The target is an HTH marR-type domain-containing protein from Bacillota.

Target sequence: MFQKDIEVEYGLRAPTATNMLKEMVRNGLIVRQPTVYDNRLKQIIPTAKAHEFETQILADINGLEQRMTRRITTDDLNTFLSVVDQMLLNLAD

Starting minibinder sequence: MIAKKLEKAIKSGDSEARAILISYKLSRLKRKIRRKKGSPTKEQILFDILLDIMFALAAERIKKRSQ

Structure prediction before any mutation:
Amino acid sequence: MFQKDIEVEYGLRAPTATNMLKEMVRNGLIVRQPTVYDNRLKQIIPTAKAHEFETQILADINGLEQRMTRRITTDDLNTFLSVVDQMLLNLAD
Amino acid sequence: MIAKKLEKAIKSGDSEARAILISYKLSRLKRKIRRKKGSPTKEQILFDILLDIMFALAAERIKKRSQ
């Protein structure tokens, strides 16, 4: 994941994206570094702290998903996800 | 791409991959709806970026364990 990917995904100009990513660096969640072959590309690398948050968030997500999908068939769930995909396409910038 | 990695694991029966995919797609939909209703705050954008990083970490870990 590179800073440019964040700029494109969120519609941010480069200085704005830089400031937001610096906030995440200051909070210890990521580091930004040039790649070995192209120092113009800033790679976003999650820290050990971000990995700890991932573990907790995924445990919470697993528990909630099991409760949310109770008594929903696999076919109905797949249809729901397809509808969400179409909604995302309809709202594409 | 996050969704592609998760979809492959779901076909192999990975229930964690399904949970993460549902949350990922709902997070994206909520974000797009919020942007249509008004401009997101700096704090909302930072939170959304953090969530995308977390989803990318999860997708990569799930991909590695299915090898």
């Amino acid at each position: 994941m590179f800073q440019k990917d964040i700029e494109v995904e969120y519609g941010l100009r480069a200085p704005t994206a830089t400031n937001m990513l610096k906030e995440m660096v200051r909070n210890g969640l990521i580091v930004r570094q040039p790649t070995v072959y192209d120092n113009r590309l800033k790679q976003i690398i999650p820290t050990a702290k971000a990995h700890e948050f991932e573990t907790q968030i995924l445990a919470d997500i697993n528990g909630l998903e099991q409760r949310m999908t109770r008594r929903i068939t696999t076919d109905d769930l797949n249809t729901f996800l397809s509808v969400v995909d179409q909604m995302l396409l309809n709202l594409a910038d | 791409m996050i969704a592609k990695k998760l979809e492959k694991a779901i076909k192999s029966g990975d229930s964690e991959a399904r949970a993460i995919l549902i949350s990922y797609k709902l997070s994206r939909l909520k974000r797009k709806i919020r942007r249509k209703k008004g401009s997101p705050t700096k704090e909302q954008i930072l939170f959304d970026i953090l969530l995308d990083i977390m989803f990318a970490l999860a997708a990569e870990r799930i991909k590695k364990r299915s090898q």

All structures and binding effects here are model predictions, with no experiment behind them.

The first step makes two binder substitutions, K32L and I49Q. Lys32 rests on the target's Leu88 and Leu91, and Ile49 on its Ile6, Tyr10 and Met24. The pair is predicted to diminish binding, so the starting design remains the baseline. No reliable pose emerges, though a polar glutamine plausibly suits that hydrophobic patch poorly.

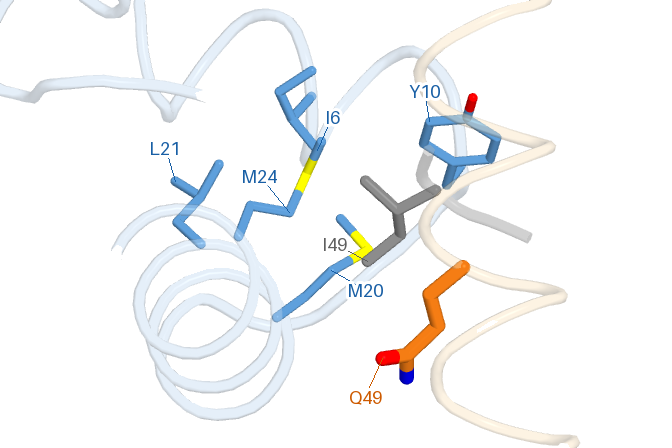
I49Q near target Ile6, Tyr10 and Met24, with the old side chain gray, the new one orange and target residues blue. These views use one predicted model apiece and draw its polar contacts as dashes; the discussion ignores those that don't recur across predictions.

Step 2 combines I53Y and R61V. The binder's Ile53 touches target Met1, Met24 and Pro46, while its Arg61 forms a salt bridge with target Glu54. This design is expected to be a far weaker binder. Its placement is again uncertain; tyrosine may be too bulky, and valine cannot form the bridge.

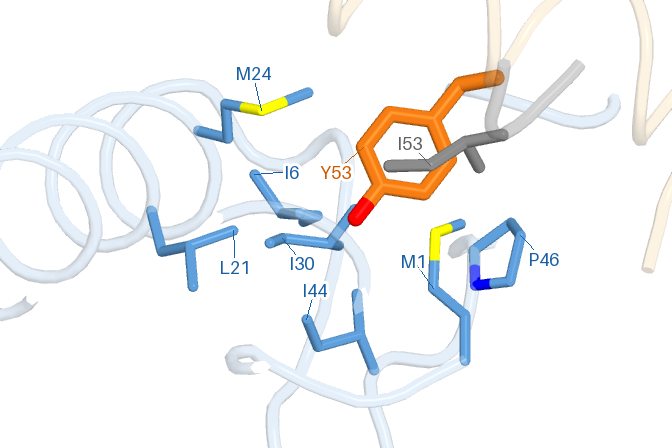
I53Y among target Met1, Met24, Ile30, Ile44 and Pro46.

Next come L21A and L57M. Binder Leu21 only grazes target Leu81, and binder Leu57 lies against the target's Pro46, His51 and Glu54. The substitutions are predicted to be tolerated, without gain, and are not kept. Methionine adds target Ala50, but Ala21 has no lasting contact and some packing elsewhere is lost.

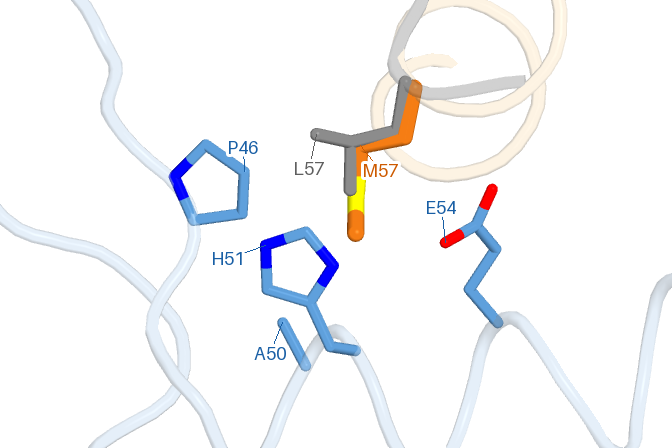
L57M beside target Pro46, Ala50, His51 and Glu54.

Step 4 introduces I10S and M54I. Binder Ile10 has no consistent partner, whereas binder Met54 meets the target's Ala50, Phe53, Glu54 and Ile57. Together they are predicted to boost binding, and both enter the baseline. Ser10 stays off the interface, and Ile54 keeps those neighbors except Ala50. A less flexible side chain may suit the site, though the contacts show no clear reason for the gain.

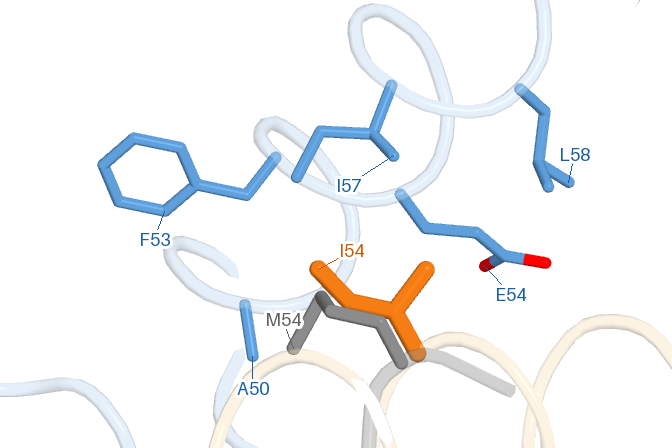
M54I with target Ala50, Phe53, Glu54, Ile57 and Leu58.

In step 5, I20V accompanies L57M. Binder Ile20 sits on target Leu58, and binder Leu57 on target Pro46, His51 and Glu54. The design is predicted to bind better and becomes the baseline. Val20 merely brushes the target, while Met57 again reaches target Ala50. Methionine's length may help, but it brought no net gain in step 3, so it cannot take sole credit.

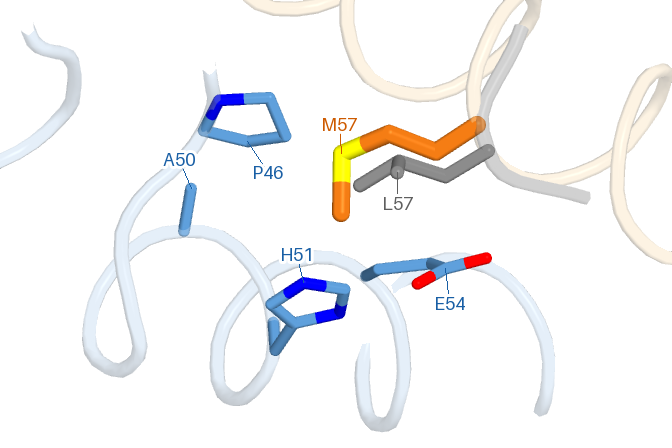
L57M against target Pro46, Ala50, His51 and Glu54.

Step 6 tries K32M and M57I. Binder Lys32 covers target Leu88 and Leu91, and binder Met57 spans target Pro46, Ala50, His51 and Glu54. The prediction is that they destabilize the complex. Both replacements keep these partners, and Met32 adds target Ala92, so the contacts leave the loss unexplained.

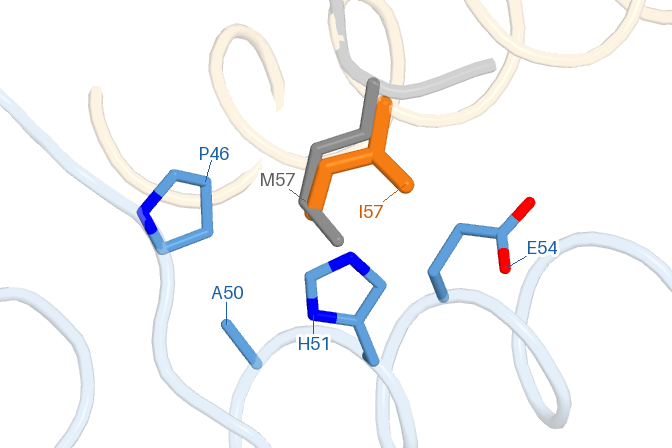
M57I next to target Pro46, Ala50, His51 and Glu54.

K25R and I45V follow. The binder's Lys25 makes a salt bridge with target Asp85, and its Ile45 touches target Met20. Binding is predicted to diminish sharply. Arg25 keeps the bridge and adds target Val84, and Val45 still meets Met20. However, binder Lys36 loses its bridge to target Asp93, which may contribute.

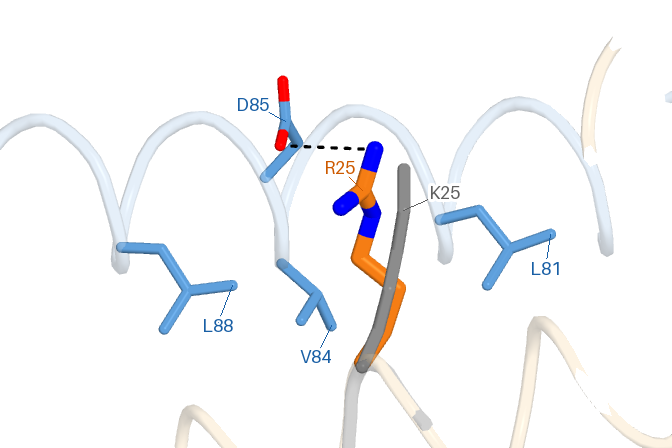
K25R near target Leu81, Val84, Asp85 and Leu88.

Step 8 pairs L50F with K63H. Binder Leu50 contacts target Met24, and binder Lys63 has no regular contact. The pair is predicted to be advantageous and joins the baseline. Phe50 settles against the target's Leu29 and Phe53, while His63 stays clear of the target. The larger aromatic ring probably fills this hydrophobic site more fully.

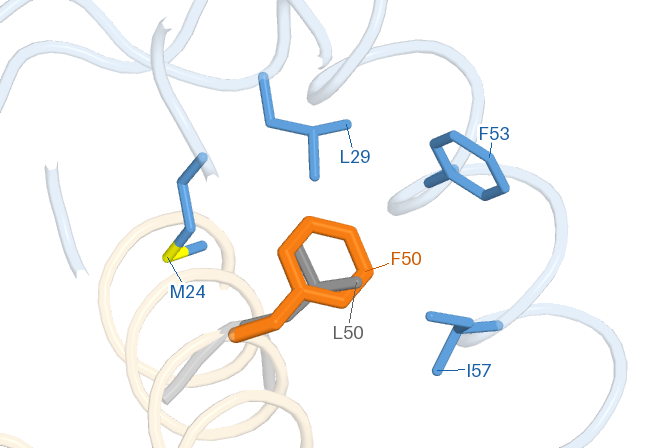
L50F among target Met24, Leu29, Phe53 and Ile57.

Step 9 makes S23A and I53A. Binder Ser23 lies on target Ile61, and binder Ile53 lightly touches the target's Met1, Met24, Ile30, Ile44 and Pro46. This design is predicted to bind much worse. Ala23 keeps its contact, but Ala53 grazes only Met1. Isoleucine may fill a hollow that alanine leaves empty.

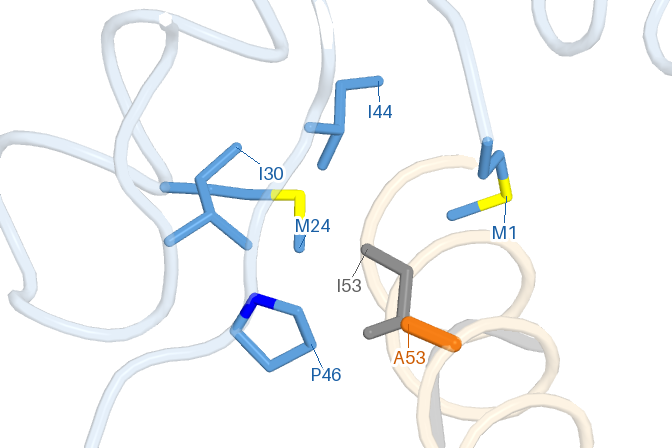
I53A with target Met1, Met24, Ile30, Ile44 and Pro46.

Step 10 brings I22Y and R28K. Binder Ile22 rests on target Glu65 and Leu81; binder Arg28 lies along target Leu88 and pairs with target Glu9. A weaker binder is expected. Tyr22 shifts to the target's Met68, Leu77 and Phe80, and Lys28 loses the salt bridge. Either could be responsible.

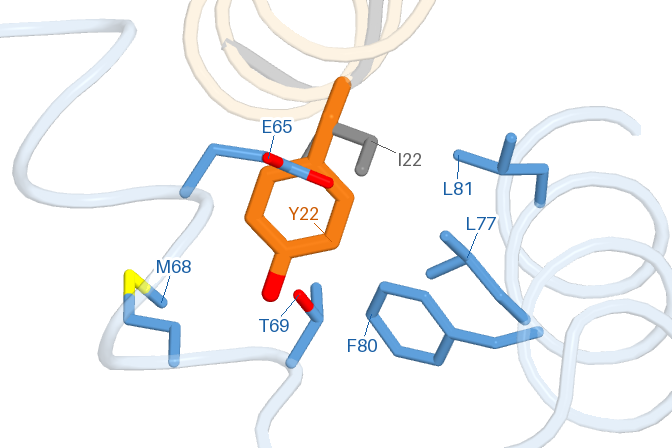
I22Y near target Glu65, Met68, Leu77, Phe80 and Leu81.

Step 11 puts S23A and R28K together, replacing the serine on target Ile61 and the arginine at target Glu9 and Leu88. Predicted binding is about unchanged, and the baseline stands. Both keep their packing, though the bridge to Glu9 disappears. Since these substitutions seem harmless together, I53A and I22Y become the likelier causes of the losses in steps 9 and 10.

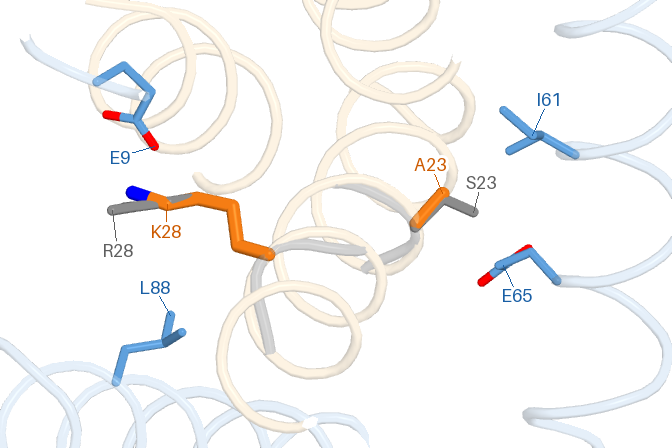
R28K and S23A with target Glu9, Ile61, Glu65 and Leu88.

I22R and M57L make up step 12. Binder Ile22 contacts target Glu65 and Leu81, and binder Met57 the target patch around Ala50. The pair is predicted to be tolerated but is not adopted. Arg22 trades Leu81 for a salt bridge with Glu65, perhaps an even exchange, and Leu57 retains all of methionine's partners.

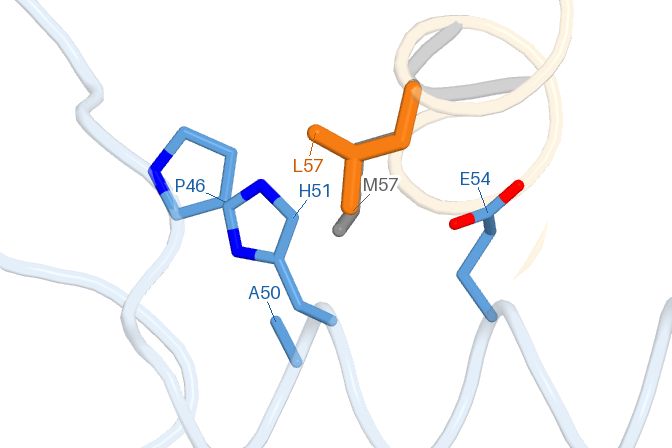
M57L beside target Pro46, Ala50, His51 and Glu54.

Step 13 applies R28I and R31V. Both binder arginines form salt bridges with target Glu9; Arg28 also touches target Leu88, and Arg31 target Tyr10. This is predicted to destabilize the complex. The packing survives, but both bridges go, as do hydrogen bonds from binder Ile49 and Asp52 to Tyr10. Read with step 11, this suggests Glu9 needs a positive partner, a role Arg31 can fill.

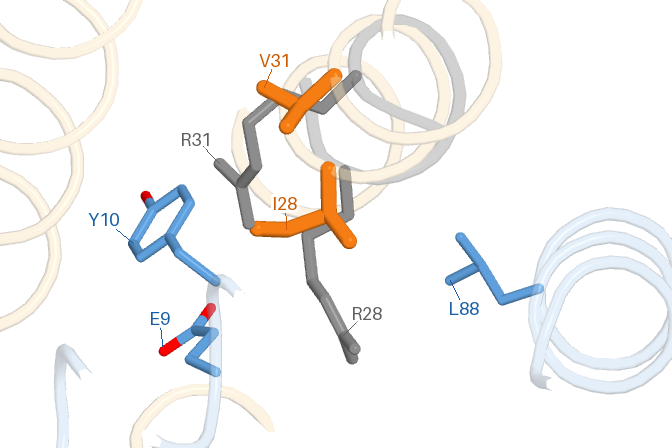
R28I and R31V near target Glu9, Tyr10 and Leu88.

In step 14 the substitutions are L29R and D52E. Binder Leu29 nestles against the target's Val84, Met87 and Leu88, while binder Asp52 hydrogen-bonds to target Tyr10, close to the like charge of target Glu9. They are predicted to be very damaging. Arg29 loses Leu88 and puts a charge on a hydrophobic surface, and the longer Glu52 gives up the hydrogen bond. Both may be costly.

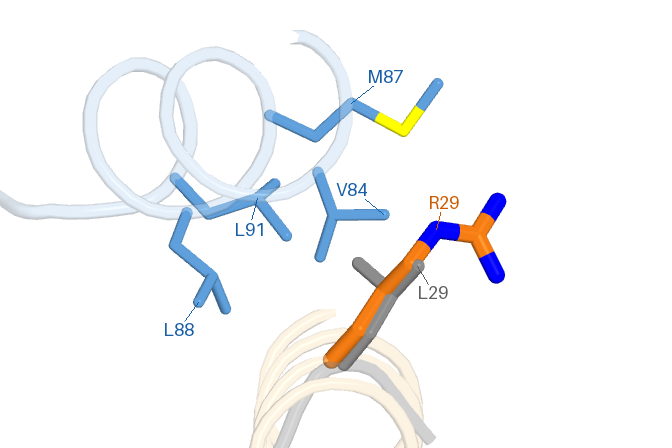
L29R against target Val84, Met87, Leu88 and Leu91.

Step 15 restores two starting residues through F50L and I54M. Binder Phe50 touches target Leu29 and Phe53, and binder Ile54 touches target Phe53, Glu54 and Ile57. The result is expected to be a much weaker binder. Leu50 exchanges target Phe53 for Met24, and Met54 exchanges target Ile57 for Ala50. This supports the idea that these positions drove the gains in steps 4 and 8.

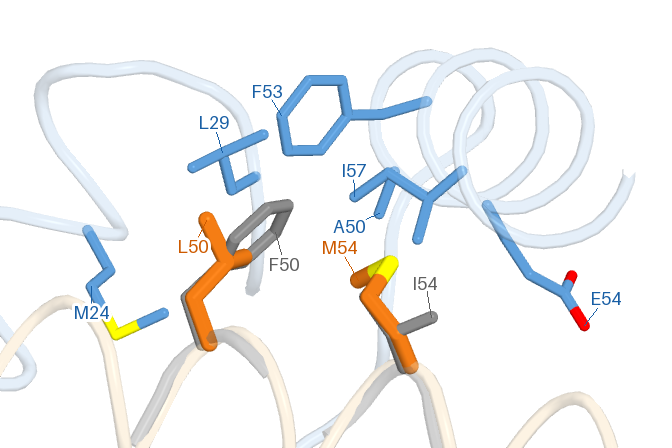
I54M and F50L with target Met24, Leu29, Ala50, Phe53, Glu54 and Ile57.

Step 16 combines I22Y, at the isoleucine on target Glu65 and Leu81, with F50L, at the ring on target Leu29 and Phe53. The design is predicted to bind worse. Tyr22 adds the target's Met68, Leu77 and Phe80, while Leu50 touches only target Met24. Tyrosine's wider reach apparently does not make up for the missing ring, and may itself be a poor fit.

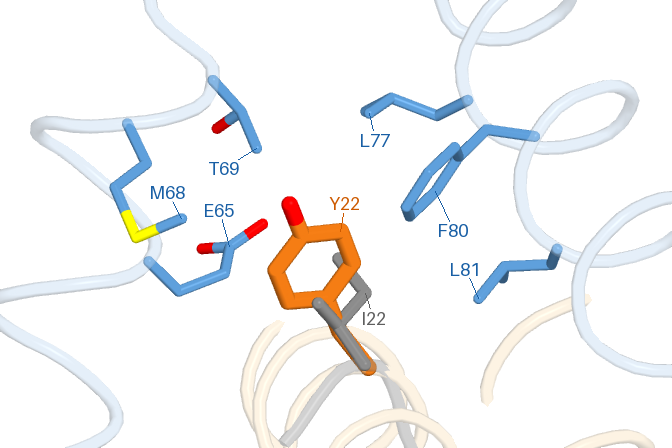
I22Y among target Glu65, Met68, Leu77, Phe80 and Leu81.

Step 17 tests I45V and A56V. Binder Ile45 leans on target Met20, and binder Ala56 just reaches target Met1. No real change in binding is predicted, so neither is kept. Val45 holds its contact, and Val56 sits more firmly on Met1. Unless A56V masks a cost, this points to K25R as the main problem in step 7.

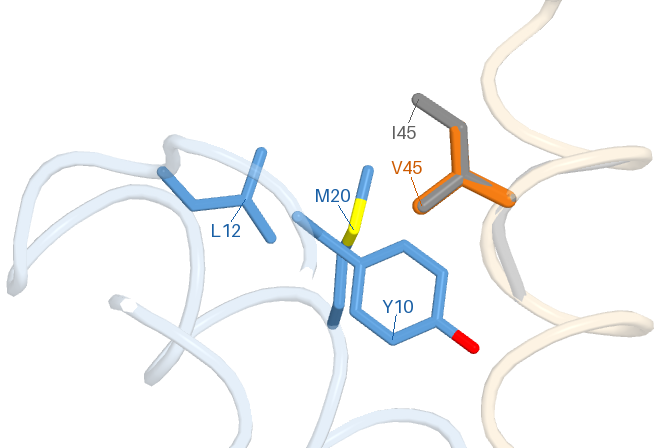
I45V near target Tyr10, Leu12 and Met20.

F50Y and D52L form step 18. Binder Phe50 lies on target Leu29 and Phe53, and binder Asp52 hydrogen-bonds to target Tyr10. The pair is predicted to diminish binding. Tyr50 adds target Met24 and Ile57, and Leu52 meets target Ile6 and Glu9, but hydrogen bonds to Tyr10 are lost, as in steps 13 and 14. That loss, or a hydroxyl in a hydrophobic site, may outweigh the extra packing.

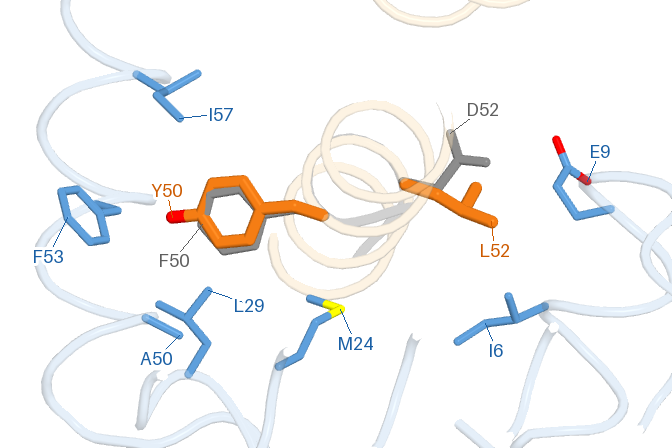
F50Y and D52L with target Ile6, Glu9, Met24, Leu29, Phe53 and Ile57.

Step 19 joins F50L and M57L. Binder Phe50 contacts target Leu29 and Phe53, and binder Met57 contacts target Pro46, Ala50, His51 and Glu54. The complex is predicted to be destabilized. Leu50 again misses Phe53, and Leu57 no longer reaches Ala50. With M57L apparently tolerated in step 12, F50L is the likelier cause.

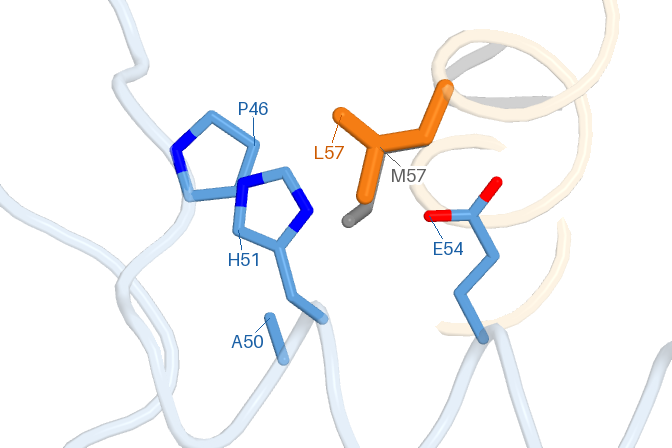
M57L against target Pro46, Ala50, His51 and Glu54.

The best design is the baseline from step 8, carrying I10S, I20V, L50F, M54I, L57M and K63H. It is predicted to bind far better than the starting design, with a confidently modeled interface.

Final sequence: MIAKKLEKASKSGDSEARAVLISYKLSRLKRKIRRKKGSPTKEQILFDIFLDIIFAMAAERIHKRSQ

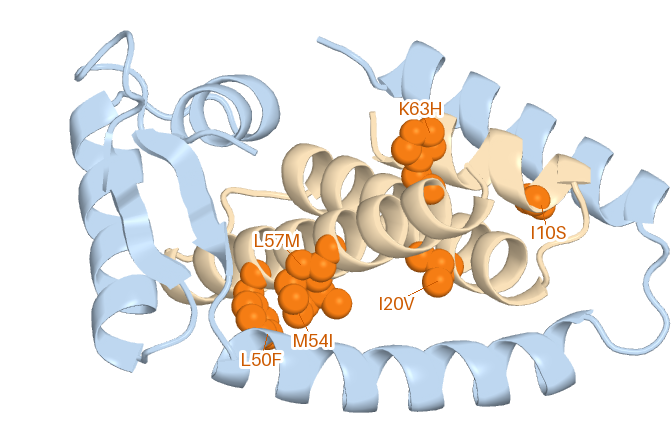
The final complex, with the target pale blue, the binder pale orange and side chains that differ from the start as orange spheres.

The predictions favor a well-fitted hydrophobic face on the binder's third helix. Phenylalanine at position 50 has the best support, lying against target Leu29 and Phe53. Around it, they favor isoleucine at 54 for target Phe53 and Ile57, isoleucine at 49 for target Ile6, Tyr10 and Met24, and isoleucine at 53 over alanine or tyrosine. Position 57 appears to accept methionine or leucine. On the second helix, binder Leu29 covers target Val84, Met87 and Leu88, with Lys32 alongside.

The favored polar contacts are binder Arg31 with target Glu9, binder Asp52 with target Tyr10, and the binder's Lys25, Lys36 and Arg61 with the target's Asp85, Asp93 and Glu54, respectively. Because substitutions came in pairs, each preference is an inference. The predictions argue against polar or charged side chains at binder positions 29 and 49, leucine at 50, tyrosine at 22, arginine at 25, and removing both positive charges beside target Glu9.